# Mutational analysis of a minibinder against the protease Prp

The target was the ribosomal processing cysteine protease Prp from Carnobacteriaceae.

Target sequence: MIIAKFIENSKGLIYSFEITGHAGYAEAGEDIVCAAVSVLAIETVNSIDKMADHQMFVEEADNDGGYLFAQIKPNLSENQAQVTQILLKHLYLSLQDVATTYPDYVTIETI

Starting binder sequence: RKFLQNLIDNAKDPEATKEVFRKSERSFKRLGQYMIKEGSSEFAKQVGRDLIAFAEEQAAEMIAMVEEAARRQ

Predicted complex (target, then binder):
């Protein structure tokens, strides 16, 4: 089971996200869903770096099917914050689409 | 990138894996096109153009990784 958690701040902006189980098992269909979640998450972080000049705090581990945590940094300019939120919202909506397609494999939570 | 490489190396269906990467590419390109069309500033529109180019570059790189892994197996 892949679990994606999105943490919002008091203004309703996405502050961080955590994804677990995306480095998954070798069962049929699991590798495809894991690849979908993994590529969306990684490309989002890379896109924020490139497009917003914003290197998020990222923590990665390869234990128990994978762990990825990413959190925005303080003191973003208005432009950096705007682009960062656009890309984080895109990740949230994209993962919801994956969870709709593969409901037995992916759960999305907002905290 | 380590776990993404592991998924590529252990993929049971390389063609399906490449299609996952192409679908992700299309999603980021749609976002870029939206930013070009609806962006409130030239900065936002330029980000949209750069995002499209970046999405294409990243997808090509990942697809090449899948093809290389398939040749090794």
């Amino acid at each position: 089971m892949i679990i994606a958690k999105f943490i919002e701040n008091s203004k309703g902006l996405i502050y961080s996200f955590e994804i677990t189980g995306h480095a998954g098992y070798a069962e049929a269909g699991e590798d495809i869903v894991c690849a979908a979640v993994s590529v969306l998450a990684i490309e989002t972080v890379n896109s924020i770096d490139k497009m917003a000049d914003h290197q998020m705090f990222v923590e990665e581990a390869d234990n128990d099917g994978g762990y990825l945590f990413a959190q925005i940094k303080p003191n973003l300019s208005e432009n950096q914050a705007q682009v960062t939120q656009i890309l984080l919202k895109h990740l949230y909506l994209s993962l919801q689409d994956v969870a709709t397609t593969y409901p037995d494999y992916v759960t999305i939570e907002t905290i | 990138r380590k776990f993404l490489q592991n998924l590529i190396d252990n993929a049971k269906d390389p063609e399906a894996t490449k299609e996952v990467f192409r679908k992700s590419e299309r999603s980021f390109k749609r976002l870029g096109q939206y930013m070009i069309k609806e962006g409130s500033s030239e900065f936002a529109k330029q980000v949209g153009r750069d995002l499209i180019a970046f999405a294409e570059e990243q997808a090509a790189e990942m697809i090449a990784m899948v093809e290389e892994a398939a040749r090794r197996q």

All structures and effects on binding were predicted computationally, and none was measured.

## L51W

Per the model, L51W probably impaired recognition of the target severely and was discarded. Leu51, in binder helix 3, had rested against target Met51 and Leu87. The tryptophan variant could not be placed reliably, so its contacts were unknown, but the indole may have been too bulky for this hydrophobic site.

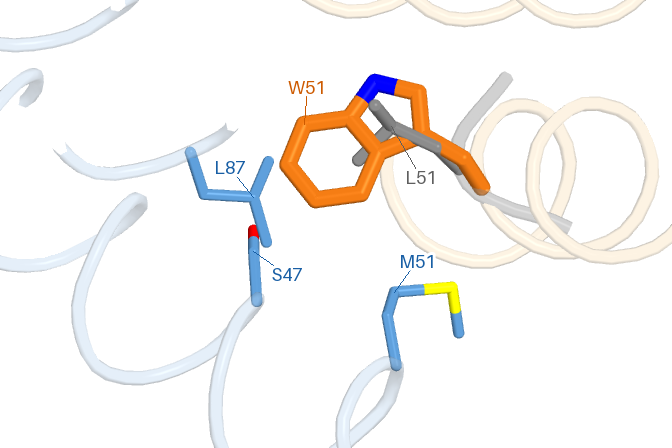
L51W near target Ser47, Met51 and Leu87, with the old side chain in gray, the new one in orange and target residues in blue. The close-ups each come from a single predicted structure, whose polar contacts are dashed; the text counts only contacts that most of the models share.

## D50E

Introduced into the parent sequence, D50E produced no net change in predicted binding and was not kept. Either acid at this helix 3 position lay against target Met51. Elsewhere, binder Gln58 gained a hydrogen bond to target Asn46, while binder Ser27 lost its backbone hydrogen bond to target His90.

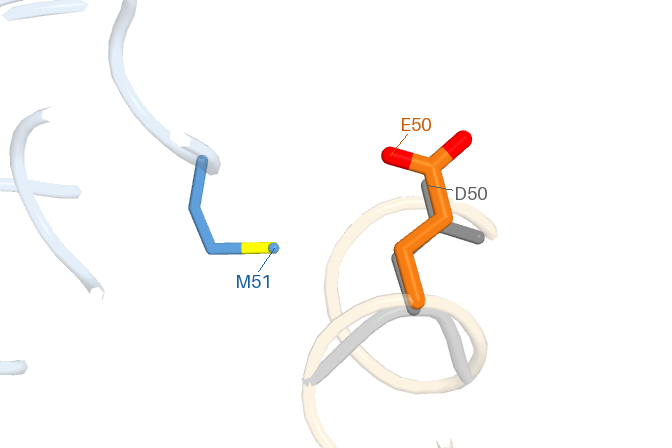
D50E beside target Met51.

## S24A

Incorporating S24A was not expected to alter affinity, and the parent sequence stood. Ser24, in binder helix 2, had only grazed target Val39 and Leu40. Alanine settled against Val39, a nonpolar contact apparently too small to matter.

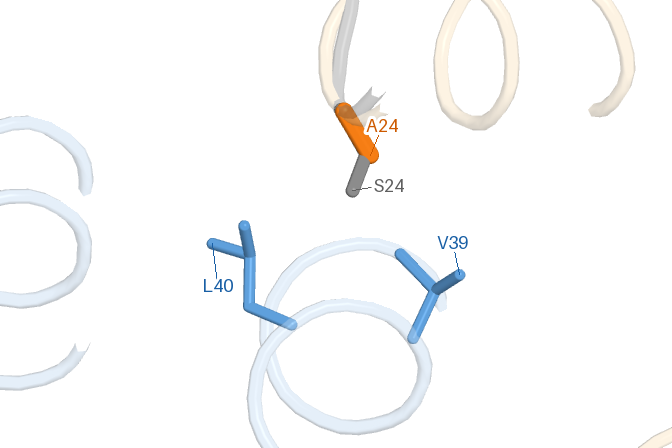
S24A with target Val39 and Leu40.

## R1S

Benchmarked against the parent sequence, the R1S design ranked far higher for predicted binding and replaced it. The binder's N-terminal arginine had scarcely reached target Glu60. Serine hydrogen-bonded to that glutamate and packed against target Ile42, which binder Phe3 ceased to contact. A small polar residue may have fitted here better than a long, flexible one, despite arginine's complementary charge.

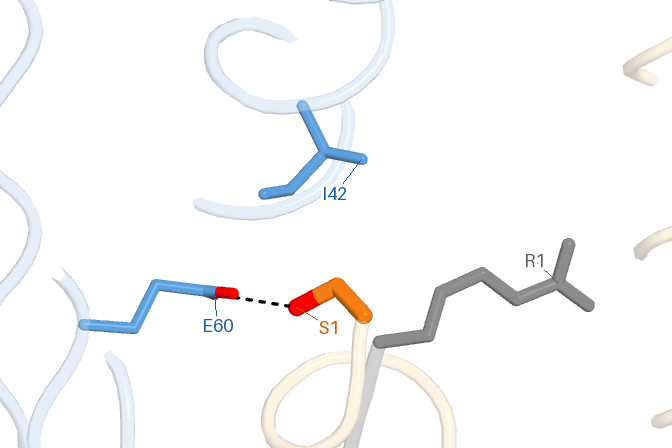
R1S with target Ile42 and Glu60.

## A44I+F54D

According to the model, A44I+F54D probably enhanced recognition, and both helix 3 mutations were carried forward. Binder Ala44 had made no stable contact, whereas isoleucine reached target Gln82 and Ile86. Binder Phe54 had lain across target Asn46, Ser47, Lys50 and Met51, a largely polar patch where aspartate kept the Met51 contact and formed a salt bridge with Lys50.

Binder Ser27 and Ser40 also gained hydrogen bonds to target Ser94 and Gln82, respectively, while binder Leu51 lost contact with target Met51. Added packing and charge pairing were both plausible causes, but neither mutation was tested alone.

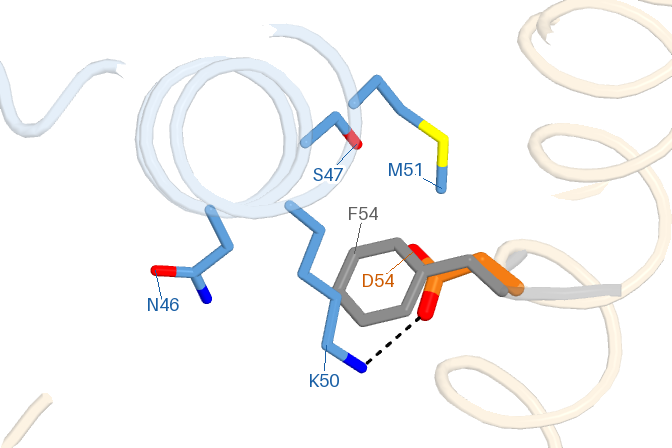
F54D with target Asn46, Ser47, Lys50 and Met51.

## I44T

Placed in the new parent sequence, I44T left computed binding about the same and was not adopted. The smaller, more polar threonine only brushed target Gln82, Val83 and Ile86, while binder Leu4 gained contact with target Ser38. This suggested that close packing at binder position 44 was dispensable.

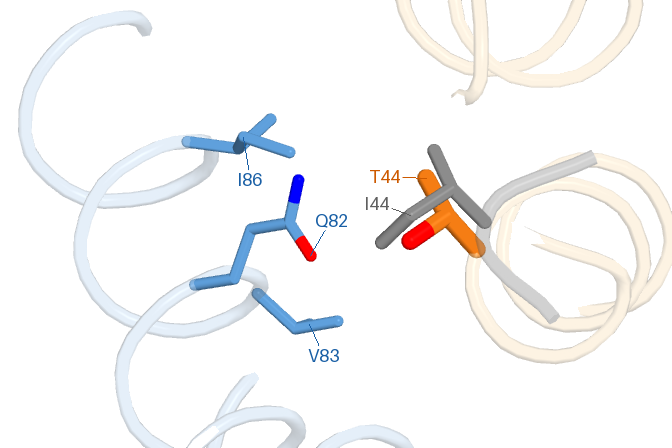
I44T with target Gln82, Val83 and Ile86.

## L4Q+N10H

Incorporating L4Q+N10H into binder helix 1 was predicted to leave affinity unaltered, and neither mutation was kept. Gln4 packed against target Ile42, which leucine had only skimmed, and His10 exchanged asparagine's marginal contact with target Tyr25 for one with Gly29.

Binder Lys12 gained packing against target Gly29 and Glu30 and a main-chain hydrogen bond with Gly29. Possibly offsetting this, binder Ser1 lost its hydrogen bond to target Glu60, and binder Phe3 and Ala16 parted from target His22 and Ile32, respectively.

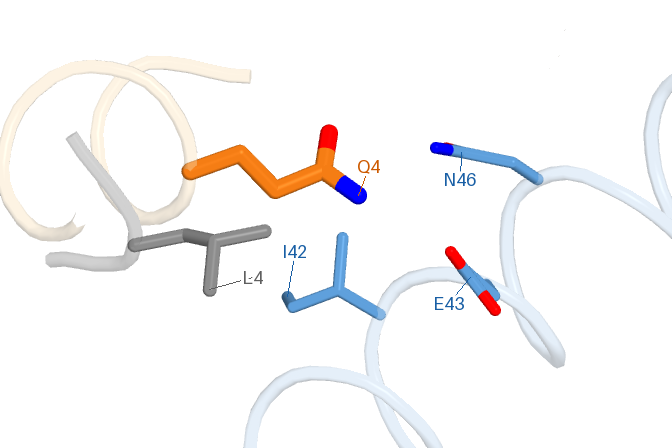
L4Q with target Ile42, Glu43 and Asn46.

## S40T

Compared with the parent sequence, the S40T design ranked about equally for predicted binding and was set aside. Ser40, in the loop between binder helices 2 and 3, had hydrogen-bonded to target Gln82. Threonine hardly touched that residue despite retaining a hydroxyl, implying that the bond contributed little.

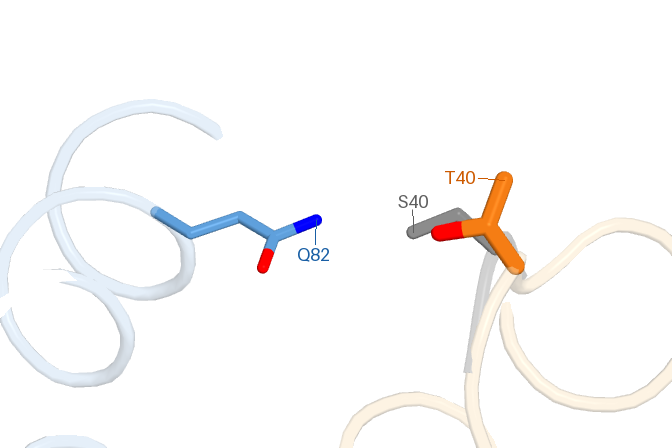
S40T beside target Gln82.

## F43L

Per the model, F43L probably left recognition intact, and the parent sequence was retained. Phe43, in binder helix 3, had contacted target Asn79 and Val83, whereas the smaller leucine reached only Asn79. The bond from binder Ser40 to target Gln82 also disappeared, again without evident cost.

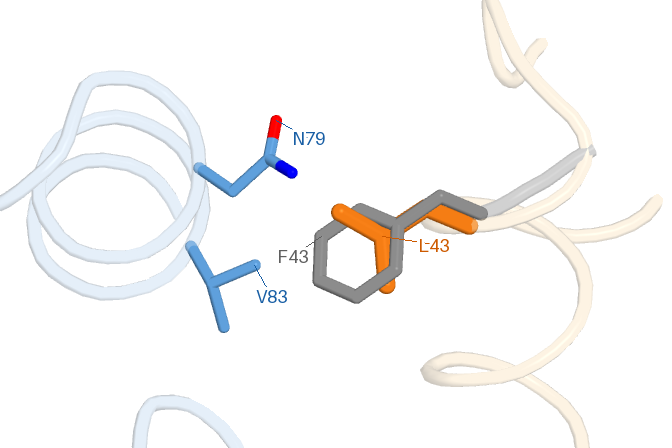
F43L with target Asn79 and Val83.

## I44L

Introduced into the parent sequence, I44L produced no appreciable change in modelled binding and was not kept. Leucine preserved isoleucine's contact with target Gln82 but not with Ile86. Binder Asp54 gained packing against target Lys50, and binder Ser40 lost its bond to Gln82. Position 44 again appeared tolerant of side-chain shape.

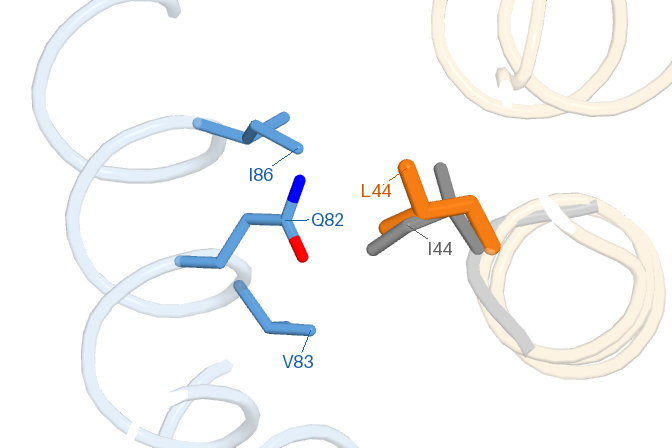
I44L with target Gln82, Val83 and Ile86.

## F21V+S24A

Incorporating F21V+S24A into binder helix 2 was not expected to shift affinity, and the pair was dropped. In the parent sequence, both residues packed against target Val39, and Ser24 by now also hydrogen-bonded to target Glu43. The smaller replacements made only glancing contacts, and binder Ser27 lost its bond to target Ser94.

Helix 3 may have compensated, as binder Leu51 regained target Met51 and binder Gln58 formed hydrogen bonds to target Asn46 and Ser47.

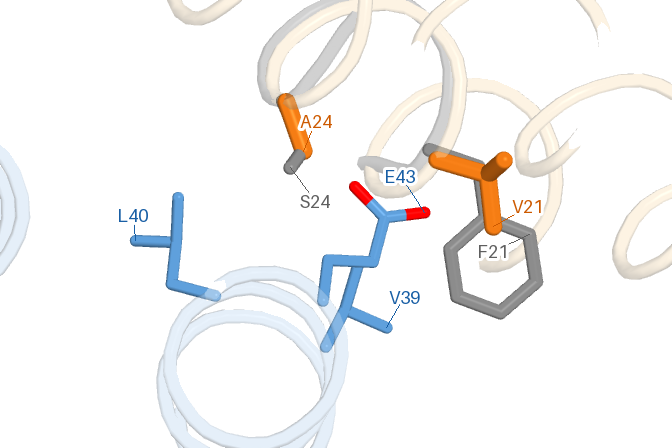
F21V+S24A with target Val39, Leu40 and Glu43.

## L51F

Benchmarked against the parent sequence, the L51F design ranked far lower for predicted binding and was rejected. Phenylalanine kept leucine's contact with target Leu87 and added one with Ser47. However, binder Phe28 shifted from target Thr44 to Leu40, and binder Ser1 lost its bond to target Glu60. Together with L51W, this suggested that an aromatic ring at position 51 crowded the interface.

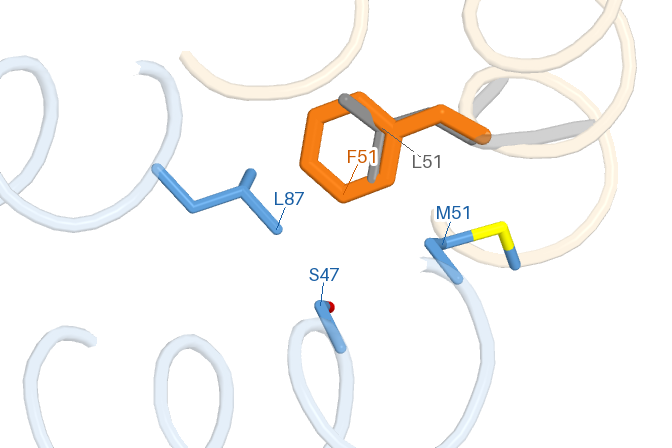
L51F with target Ser47, Met51 and Leu87.

## D50S

In the model, D50S probably preserved recognition, and the parent sequence stayed in place. Serine lay against target Met51, as aspartate and glutamate had, so neither charge nor length seemed important at binder position 50.

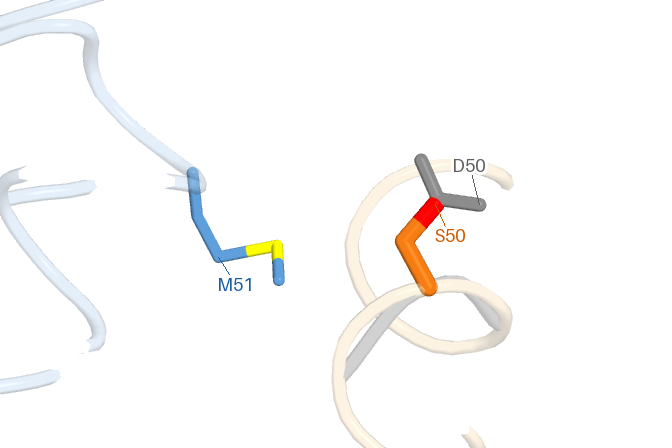
D50S beside target Met51.

## F28I+F43I

Introduced together, F28I+F43I produced a loss in predicted binding and were discarded. Phe28, in binder helix 2, had spanned target Glu43, Thr44 and His90, whereas isoleucine only grazed Glu43 and His90. Binder Ile43 retained target Asn79 but not Val83, and binder Ser27 lost its bond to target Ser94.

Because F43L had given up the same Val83 contact without penalty, removal of the broad Phe28 ring was the likelier cause, although no design isolated it.

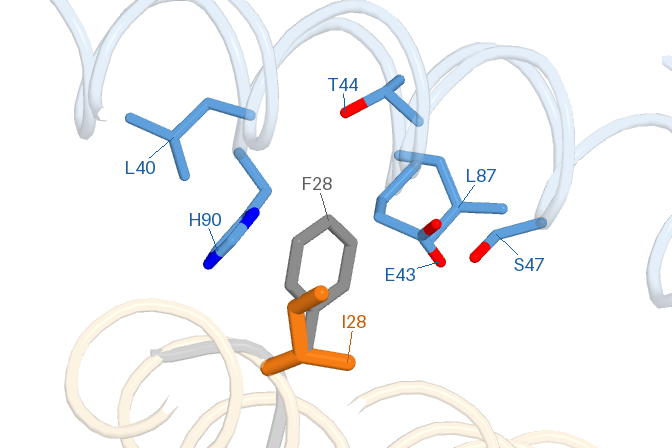
F28I with target Leu40, Glu43, Thr44, Ser47, Leu87 and His90.

## M62W

Incorporating M62W was predicted not to alter affinity, and methionine was retained. Met62, in binder helix 3, had touched target Val39 and Glu43, while tryptophan contacted only Glu43. Binder Val20 picked up Val39, perhaps in compensation. Binder Ser1 again lost its bond to target Glu60 without net cost, so that bond alone was unlikely to explain the effect of R1S.

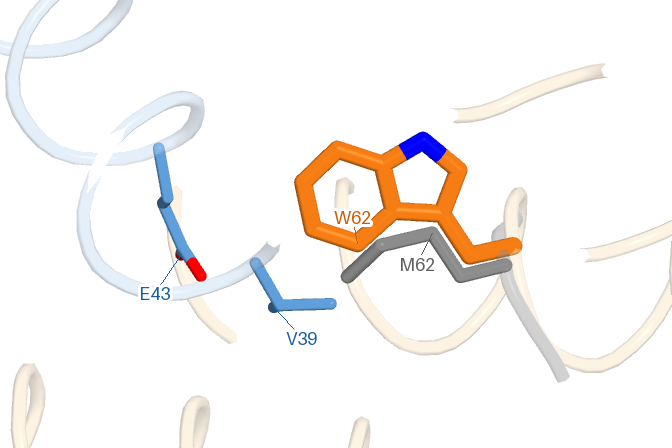
M62W with target Val39 and Glu43.

## L7A

Set against the parent sequence, the L7A design ranked higher for predicted binding and was adopted. Leu7, in binder helix 1, had packed against target Tyr25, Cys34 and Ala35, whereas alanine only brushed Cys34, Ala35 and Ser38.

The new contacts arose nearby: binder Lys2 formed a backbone hydrogen bond to target Glu60, and binder Phe3 reached target Ile19 and Ile42. Removing bulk may have let the start of helix 1 seat more closely. This apparently outweighed the lost contacts of binder Val20, Ser27 and Met62 with target Ala35, Ser94 and Val39, respectively.

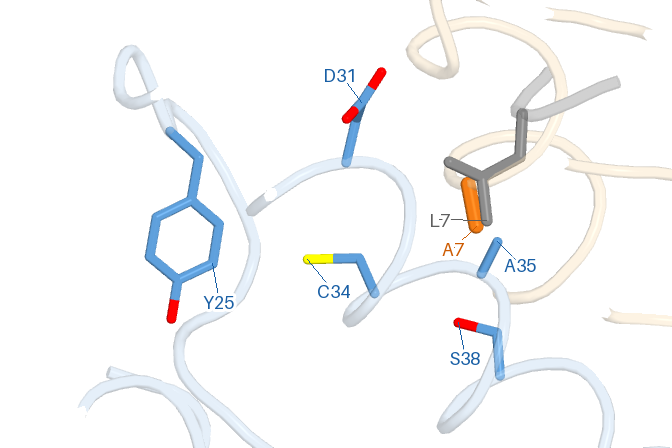
L7A with target Tyr25, Asp31, Cys34, Ala35 and Ser38.

## R1S+L7A+A44I+F54D

The best design overall carried R1S+L7A+A44I+F54D. It ranked far above the starting sequence for predicted binding, and its interface was modelled with confidence.

Final binder sequence: SKFLQNAIDNAKDPEATKEVFRKSERSFKRLGQYMIKEGSSEFIKQVGRDLIADAEEQAAEMIAMVEEAARRQ

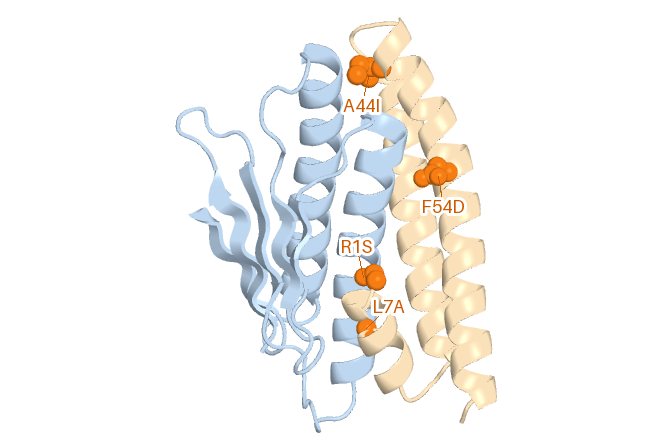
The final complex, with the target in pale blue, the binder in pale orange and side chains differing from the start as orange spheres.

Overall, the predictions favored a closely fitted hydrophobic core, with binder Leu51 against target Met51 and Leu87 and, probably, an aromatic residue at binder position 28 across target Glu43, Thr44 and His90. Binder Leu31, Met35 and Val47 extended this surface but were never varied. Small residues were preferred at binder positions 1 and 7, in an arrangement that nestled binder Phe3 among target Ile19, His22, Ser38, Ile42, Tyr67 and Leu68. Aspartate at binder position 54, facing target Lys50, was favored jointly with isoleucine at 44, where threonine or leucine served about as well.

Binder positions 4, 10, 21, 24, 40, 50 and 62 tolerated the mutations tried, and position 43 accepted leucine. The predictions argued against long side chains at positions 1 and 7, against replacing both Phe28 and Phe43 with isoleucine, and strongly against aromatic bulk at position 51.